# A minibinder on an archaeal glutaredoxin domain

The surface our binder covers is a short helical stretch and its neighbouring loop on a glutaredoxin domain-containing protein from Archaea. Acidic and polar side chains lie at one end, and a leucine, a methionine and a phenylalanine at the other.

Target sequence: MRRRTMSIEIELFKTSECPKCEKVLKLIKQIGAECTIRNISEDPEAETDALMLNIFSAPALKKGDTLLRVKDIFPGGTLDEKKVKEFFSK

Starting minibinder, 89 residues: SEEEEVEKFMDKLLEFVKKNNPKLYEKIKRLYEKFKKNPELFKKLVKVVTGFMKNGFSISEFATKLHRFMAYQYKKFAKENGLDPDDDD

The predicted pose of the binder on its target:
């Protein structure tokens, strides 16, 4: 039996004015991947969901129960492209 | 317990907010009293506050976010339970 959800949806939690979020989006496009956008600045449900996940800063990437936070994505302030690419491939 | 730690933190947060933004204080206090009376809401508050206590930075920035969170959660809870979503007495 084939299930409709063949892969886990990846969500990007962002704010409206977020240079780091734009860097992540650019990388996602470069690798040909897709994600669902959760804009905390514009969507009260997204803001509430983020707080329940203890996401206090953007960007954050969520894949099922796995979460990459700002410090995971930008260790030392620089985008960790390898870690992000691996997150999308697994 | 986590619940006792959250209550102690909320006391400190409310004391800070009262001194710096009395209007926001009244809004959070009213919502907090409603959350304490409703175990489903209080569990959500515990999760958010516990996370902040471990990873958070500024009480002042958190207070504004917390107010929006509590207001949204109470409105949703009230609608789901046949209560007045705008009753914040």
């Amino acid at each position: 039996m084939r299930r409709r959800t063949m892969s886990i949806e990846i969500e990007l939690f962002k704010t409206s004015e977020c240079p780091k979020c734009e860097k992540v989006l650019k990388l996602i496009k470069q690798i040909g991947a897709e994600c669902t956008i959760r804009n905390i600045s514009e969507d009260p449900e997204a803001e509430t969901d983020a707080l329940m996940l203890n996401i206090f800063s953007a960007p954050a990437l969520k894949k099922g129960d796995t979460l990459l936070r700002v410090k995971d994505i930008f260790p030392g302030g620089t985008l960790d492209e390898k870690k992000v690419k691996e997150f999308f491939s697994k | 317990s986590e619940e006792e730690e959250v209550e102690k933190f909320m006391d400190k947060l409310l004391e800070f907010v009262k001194k710096n933004n009395p209007k926001l204080y009244e809004k959070i206090k009213r919502l907090y009293e409603k959350f304490k009376k409703n175990p489903e809401l209080f569990k959500k508050l515990v999760k958010v506050v516990t996370g902040f206590m471990k990873n958070g930075f500024s009480i002042s920035e958190f207070a504004t976010k917390l107010h929006r969170f509590m207001a949204y959660q109470y409105k949703k809870f009230a609608k789901e339970n046949g209560l007045d979503p705008d009753d914040d007495d």

Both the structures and the effects of each swap come from computation, not from experiment.

At the start, helix 3 of the binder lays K44, K47 and V48 against target M52, and F52 and N55 against target F56. On helix 4, binder F69 covers target T48, L51 and M52, while binder R68 forms a salt bridge with target E47. Swaps always refer to the binder, and each variant is built on the best design so far.

## Along the target's helix

For the V48Q, N55T, K65V and R68H variant, we'd expect binding to be far weaker than the starting design's. Beforehand, binder V48 rests on target L51 and M52; afterwards, the complex cannot be placed reliably. A polar amide on that greasy pair could be costly, as could losing the arginine opposite target E47. We keep the starting design.

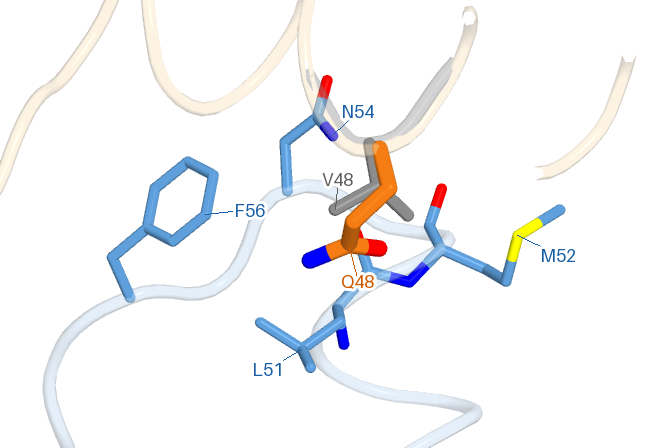
V48Q laid onto the earlier pose, with the old side chain in gray, the new one in orange, and target L51, M52, N54 and F56 in blue. Dashes in these pictures mark polar contacts in a single prediction; the description keeps to bonds found in a majority of the models.

Against the target, the E15A, I28T, K47H and Y72R variant is predicted to perform better than the start. Where the tyrosine only packed, binder R72 adds a salt bridge to target E47 and a hydrogen bond to target T48, while still touching target P44. Binder H47 hydrogen-bonds to the target backbone at M52, whereas the lysine reached N54. These polar contacts plausibly explain the gain, since the other swaps make no lasting contact. All four swaps carry forward.

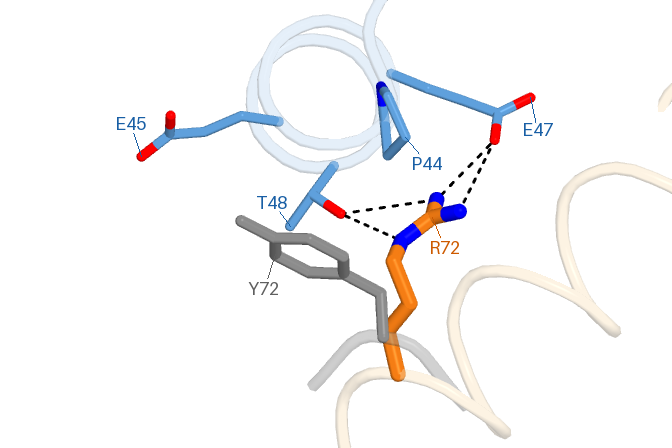
Y72R with target P44, E45, E47 and T48.

When H47M, K65W, F69S and R72V are modeled together, the complex is greatly destabilized, and no dependable pose emerges. Methionine and valine cannot make the side-chain hydrogen bonds available to binder H47 and R72, and serine is probably too small and polar to cover target L51 as binder F69 does.

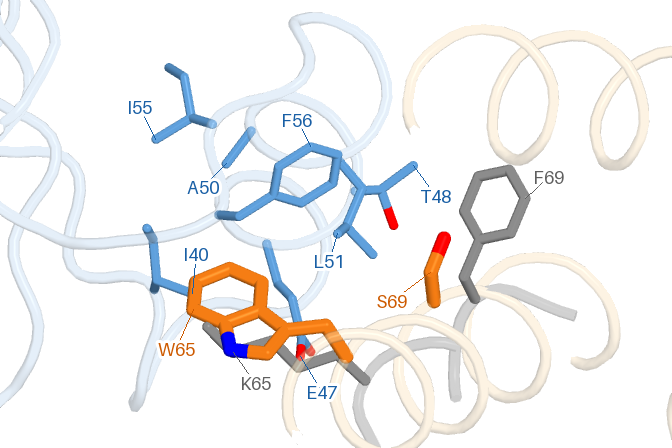
K65W and F69S with target E47, T48, L51 and F56.

## Target F56 and its neighbours

Flag on H47R, G51A, F52T and K65R: a large predicted affinity loss. In the best design so far, binder F52 lies against target F56, and binder G51 grazes target N54 and F56. The variant's placement is uncertain, so we can only suspect that adding a methyl group and removing a ring spoil the fit against this loop.

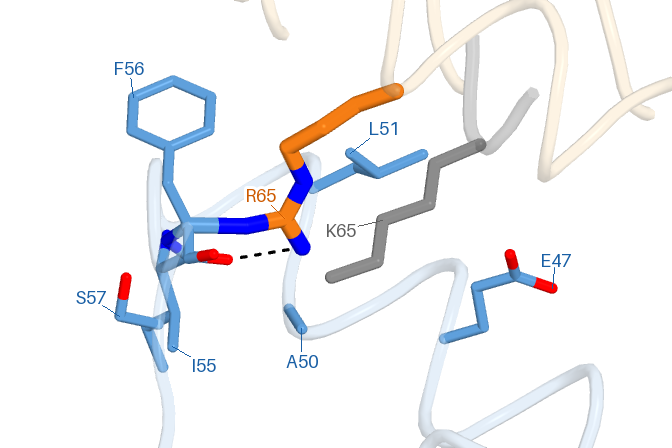
K65R with target E47, L51, I55 and F56.

For F52I, F57W and F69H, we'd expect far weaker binding than for the best design so far. The swaps remove phenylalanines facing target F56 and L51 and enlarge a binder loop residue at the rim. There is no trustworthy structure to inspect, but histidine may be too polar for the patch around target L51.

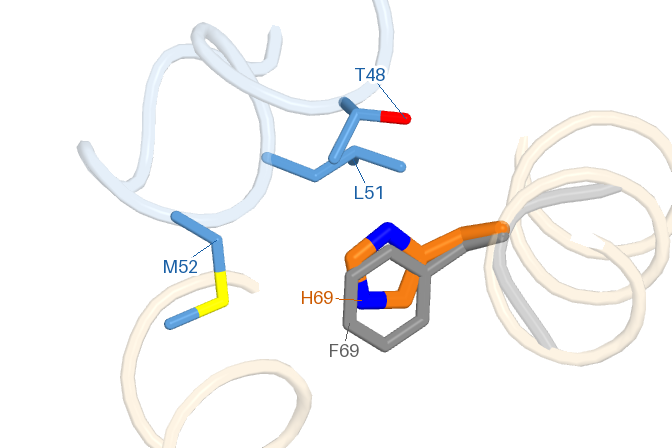
F69H laid onto the earlier pose, with target T48, L51 and M52.

The F52A, K65E and R72M variant is predicted to perform worse than the best design so far. Binder A52 still touches target F56. Binder M72 rests on target P44 and T48 but gives up the arginine's salt bridge and hydrogen bond, and binder E65 brings a negative charge close to target E47. Poorer charge matching is a likely contributor.

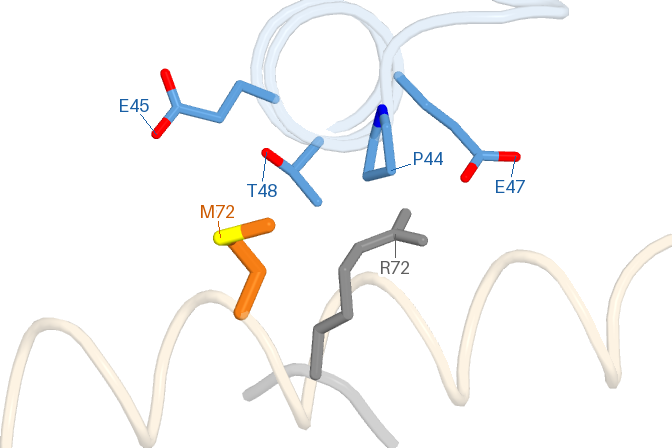
R72M with target P44, E45, E47 and T48.

Modeling G51I, F52L, F62L and K65F strongly destabilizes the complex and leaves its geometry unresolved. Binder F52 and F62 both lie against target F56 beforehand, and binder K65 against target E47. Every new side chain is hydrophobic, which suggests that greasiness alone is insufficient and shape also matters.

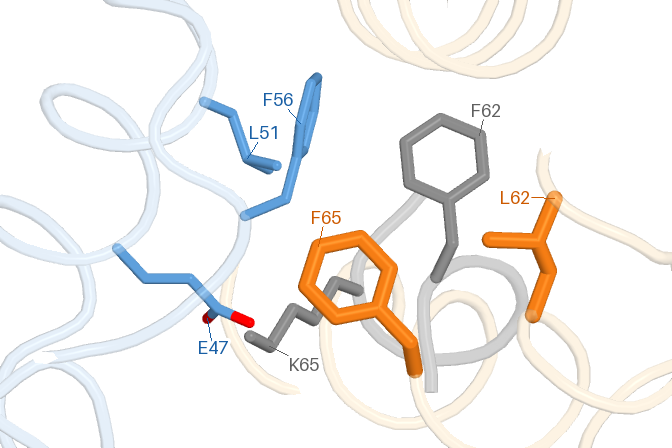
K65F and F62L with target E47, L51 and F56.

## Between target E47 and L51

F57M, K65R and F69Y draw a flag for a large loss of predicted affinity. Tyrosine adds a hydroxyl to the binder ring that covers target T48, L51 and M52, and burying a hydroxyl without a partner is expensive. With no reliable pose, that explanation remains a guess.

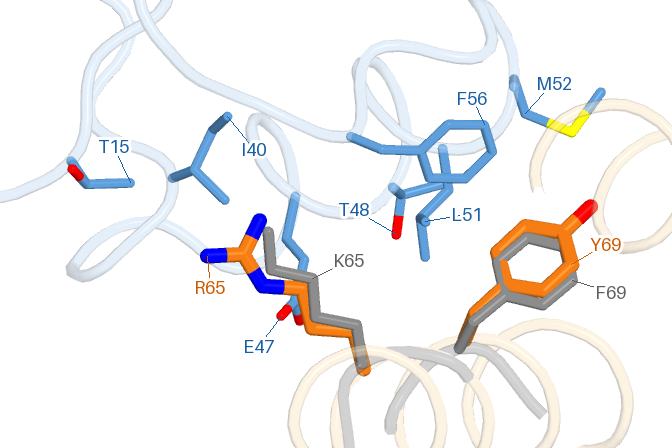
F69Y and K65R with target E47, T48, L51 and M52.

With F57H, F62H and K65V, we'd expect weaker binding than for the best design so far. Binder position 62 lets go of target F56, which binder H57 now touches. Binder V65 sits on target L51 where the lysine lay along E47, and binder F52 also reaches that leucine. The new contacts apparently fail to repay those lost.

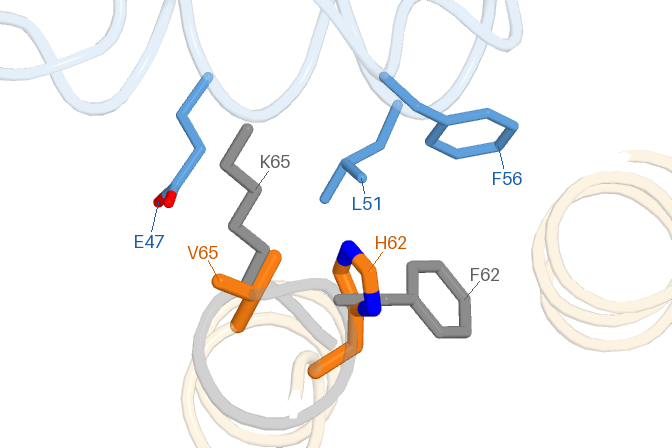
K65V and F62H with target E47, L51 and F56.

Against the target, the T50S, K65R, H67Q and Y74W variant is predicted to outperform the best design so far. Binder K65 simply lay against target E47. The arginine forms a salt bridge with it, touches target L51 and hydrogen-bonds to the target backbone at I55 and F56, as its broad, donor-rich tip allows.

The other swaps make no steady contact, so K65R is the likeliest contributor, though it is not isolated. Its earlier appearances came with swaps at binder F52 or F69, which may have masked any benefit. All four swaps carry forward.

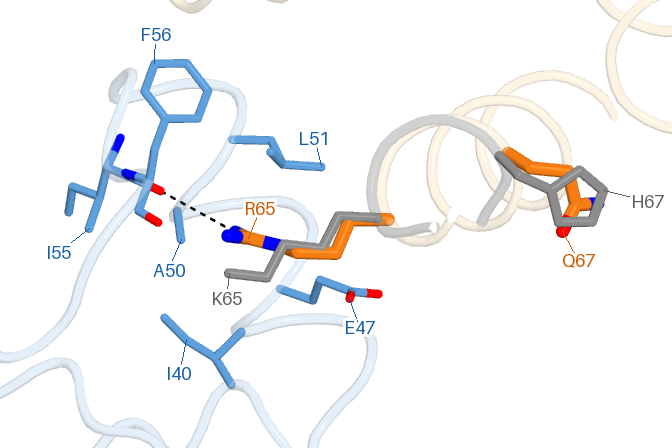
K65R and H67Q with target E47, L51, I55 and F56.

When G51S, F52Y, R68Y and R72F are modeled, the complex is severely destabilized, with no clear docking arrangement. Binder R68 and R72 both pair with target E47 beforehand, and neutral rings cannot replace those salt bridges. The added hydroxyls near target F56 may compound the problem.

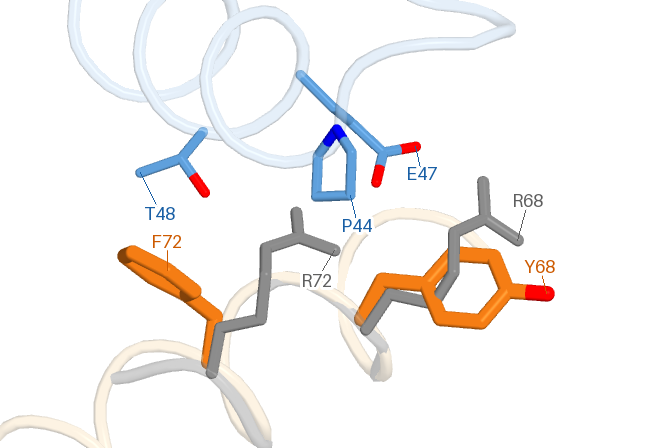
R72F and R68Y laid onto the earlier pose, with target P44, E47 and T48.

Flag on F57Y, R65Q and F69V: little change in predicted affinity. Binder Q65 loses the arginine's polar bonds, while binder Y57 settles against target S57. Binder V69 keeps target T48 and L51 covered but leaves M52, which also loses its packing with binder H47 and gains binder Q73. A smaller nonpolar residue thus seems tolerable at position 69, at least in this company. The swaps are not kept.

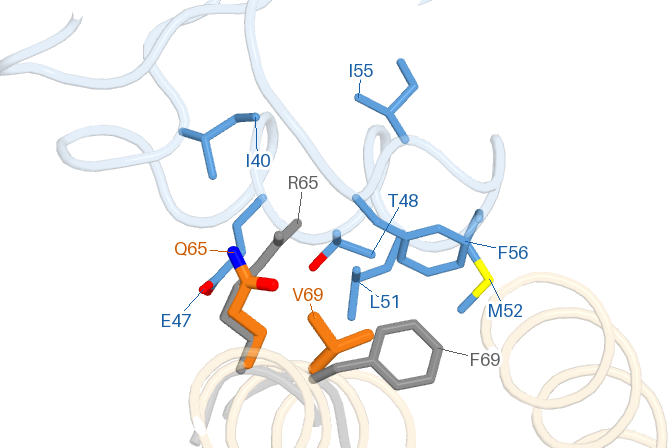
R65Q and F69V with target E47, T48, L51 and M52.

For N21D, S60M, R65S and R72H, we'd expect binding to be weaker than for the best design so far. Both replaced arginines lose their salt bridges to target E47. Binder S65 hydrogen-bonds to it instead, while binder H72 and K76 engage target E45. That exchange may be unfavorable here, although the swaps at binder positions 21 and 60, which lack steady contacts, could also matter.

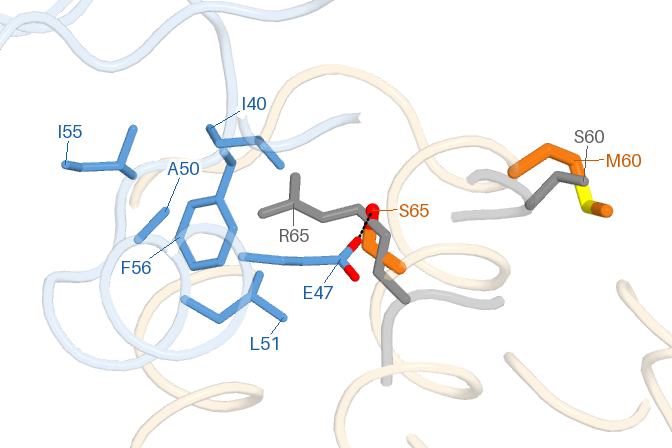
R65S and S60M with target E47, L51, I55 and F56.

## The binder's scaffold and its nonpolar face

The E5A, T64P and D84N variant is predicted to perform better than the best design so far. None of these positions holds a steady target contact before or after, but binder F62 now reaches target L51. Proline may adjust helix 4, yet the contacts do not really explain the gain. All three swaps carry forward.

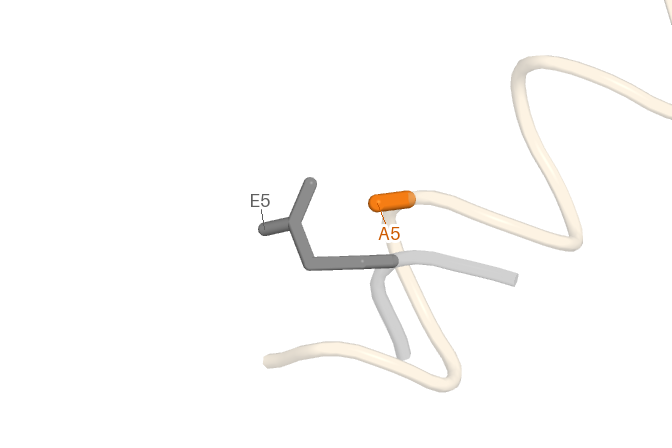
E5A, with no target residue near enough to be drawn.

When V48I, N55F, R65D and R68K are modeled, the complex is greatly destabilized. Binder I48 retains the valine's partners, and binder F55 adds contact with target R69, but binder F62 leaves target L51. Meanwhile, binder D65 sets a like charge beside target E47, and binder K68 hardly reaches that glutamate. Repulsion together with a lost salt bridge is a reasonable reading.

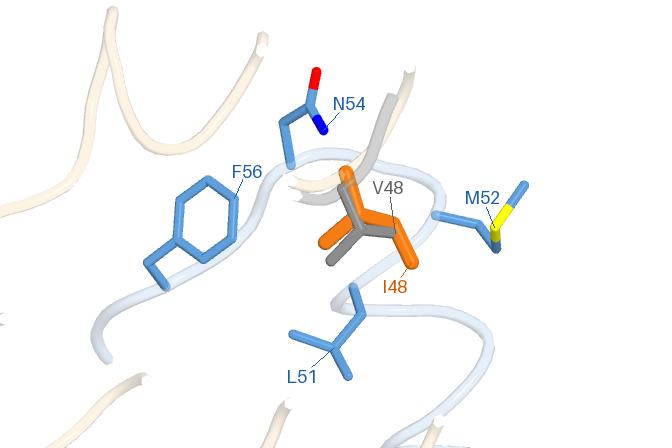
V48I with target L51, M52, N54 and F56.

V48I, G51L, F57H and R65P are flagged for a steep drop in predicted affinity, and the binder finds no convincing placement. Leucine may crowd target N54 and F56, which the glycine only brushed. Binder P65 cannot donate the arginine's hydrogen bond to the target backbone, and directly after binder P64 it may distort helix 4.

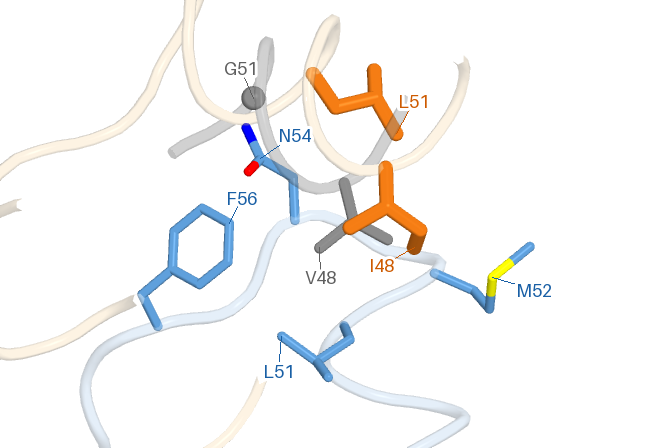
V48I and G51L with target L51, M52, N54 and F56.

For F57L, F62M, R68Y and F69H, we'd expect much weaker binding than for the best design so far. The swaps replace both phenylalanines on target L51 and remove a salt bridge to target E47. Either change could be responsible, since the new pose is too uncertain to read.

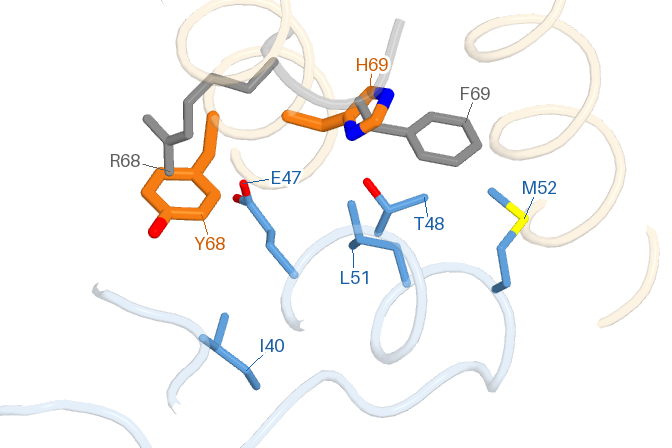
F69H and R68Y with target E47, T48, L51 and M52.

## The binder's loop and the target's acidic edge

Against the target, the N55E, F57G, R65A and R72H variant is predicted to perform on par with the best design so far. Binder E55 stays on target F56, and position 57 has no steady partner either way. Binder A65 mostly withdraws, and binder H72 trades the salt bridge to target E47 for a hydrogen bond to target E45. Binder F62 leaves target L51, while binder K44 gains target M52, perhaps in compensation. We do not adopt these swaps.

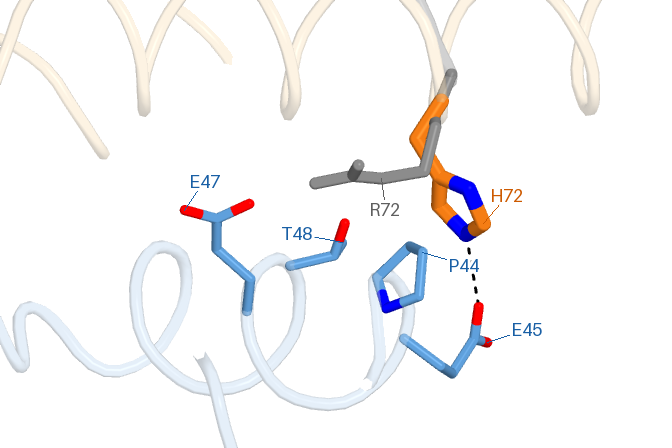
R72H with target P44, E45, E47 and T48.

When F57G, R65S, Q67H and R72H are modeled, the complex is about as stable as before. In place of the arginines' contacts, binder S65 hydrogen-bonds to target E47 and binder H72 to target E45; binder G57 and H67 have no steady partners. Again binder K44 gains target M52 as binder F62 leaves target L51. R65S and R72H fared worse alongside N21D and S60M, so their cost, if any, seems to depend on context. These swaps are also left out.

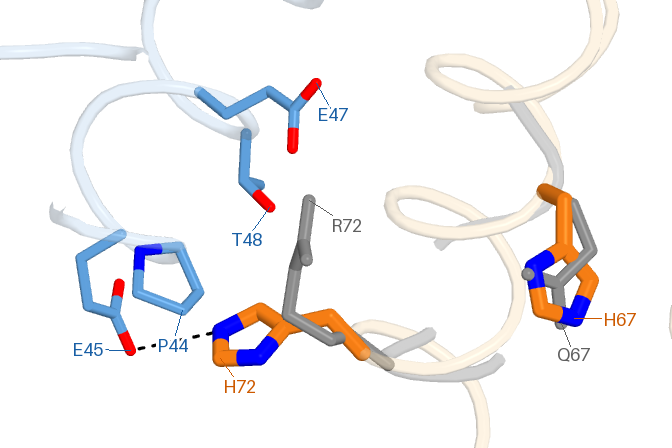
R72H and Q67H with target P44, E45, E47 and T48.

## The interface as a whole

The best design overall carries E5A, E15A, I28T, K47H, T50S, T64P, K65R, H67Q, Y72R, Y74W and D84N. It is predicted to bind far better than the start, and its interface is modeled with confidence.

Final sequence: SEEEAVEKFMDKLLAFVKKNNPKLYEKTKRLYEKFKKNPELFKKLVHVVSGFMKNGFSISEFAPRLQRFMARQWKKFAKENGLNPDDDD

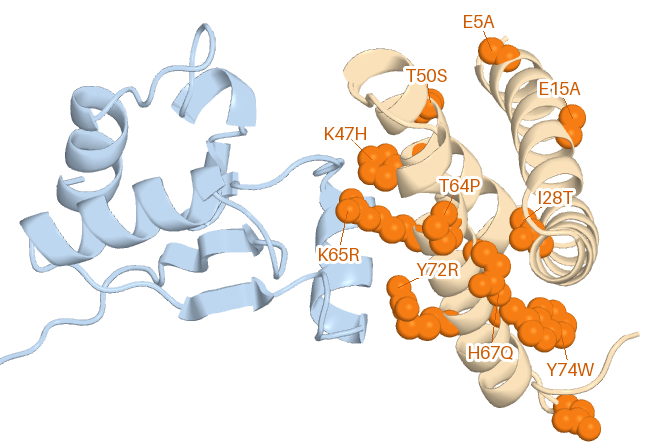
The final complex, with the target in pale blue, the binder in pale orange and side chains that differ from the start as orange spheres.

What does this target want? Because swaps always come in groups, each positional preference is an inference. Over target L51, M52 and F56, the predictions favor a closely fitted nonpolar face made of binder V48, F52, F62 and F69, with G51 leaving room for the target's loop. Every variant that alters binder position 48, 51, 52 or 62 fares worse. Position 69 can accept valine, whereas variants with serine, histidine or tyrosine there fall far behind. At the edge, binder H47 supplies a hydrogen bond to the target backbone, and binder N55 rests on target F56.

Around target E47, the predictions favor arginines at binder positions 65, 68 and 72. R68 is never replaced without a large predicted loss, even in a variant with lysine there. The other two are more forgiving: some combinations hold level with glutamine, alanine or serine at 65, or histidine at 72. The predictions argue against acidic side chains facing target E47, added bulk at binder G51, and polar replacements for binder V48 and F69.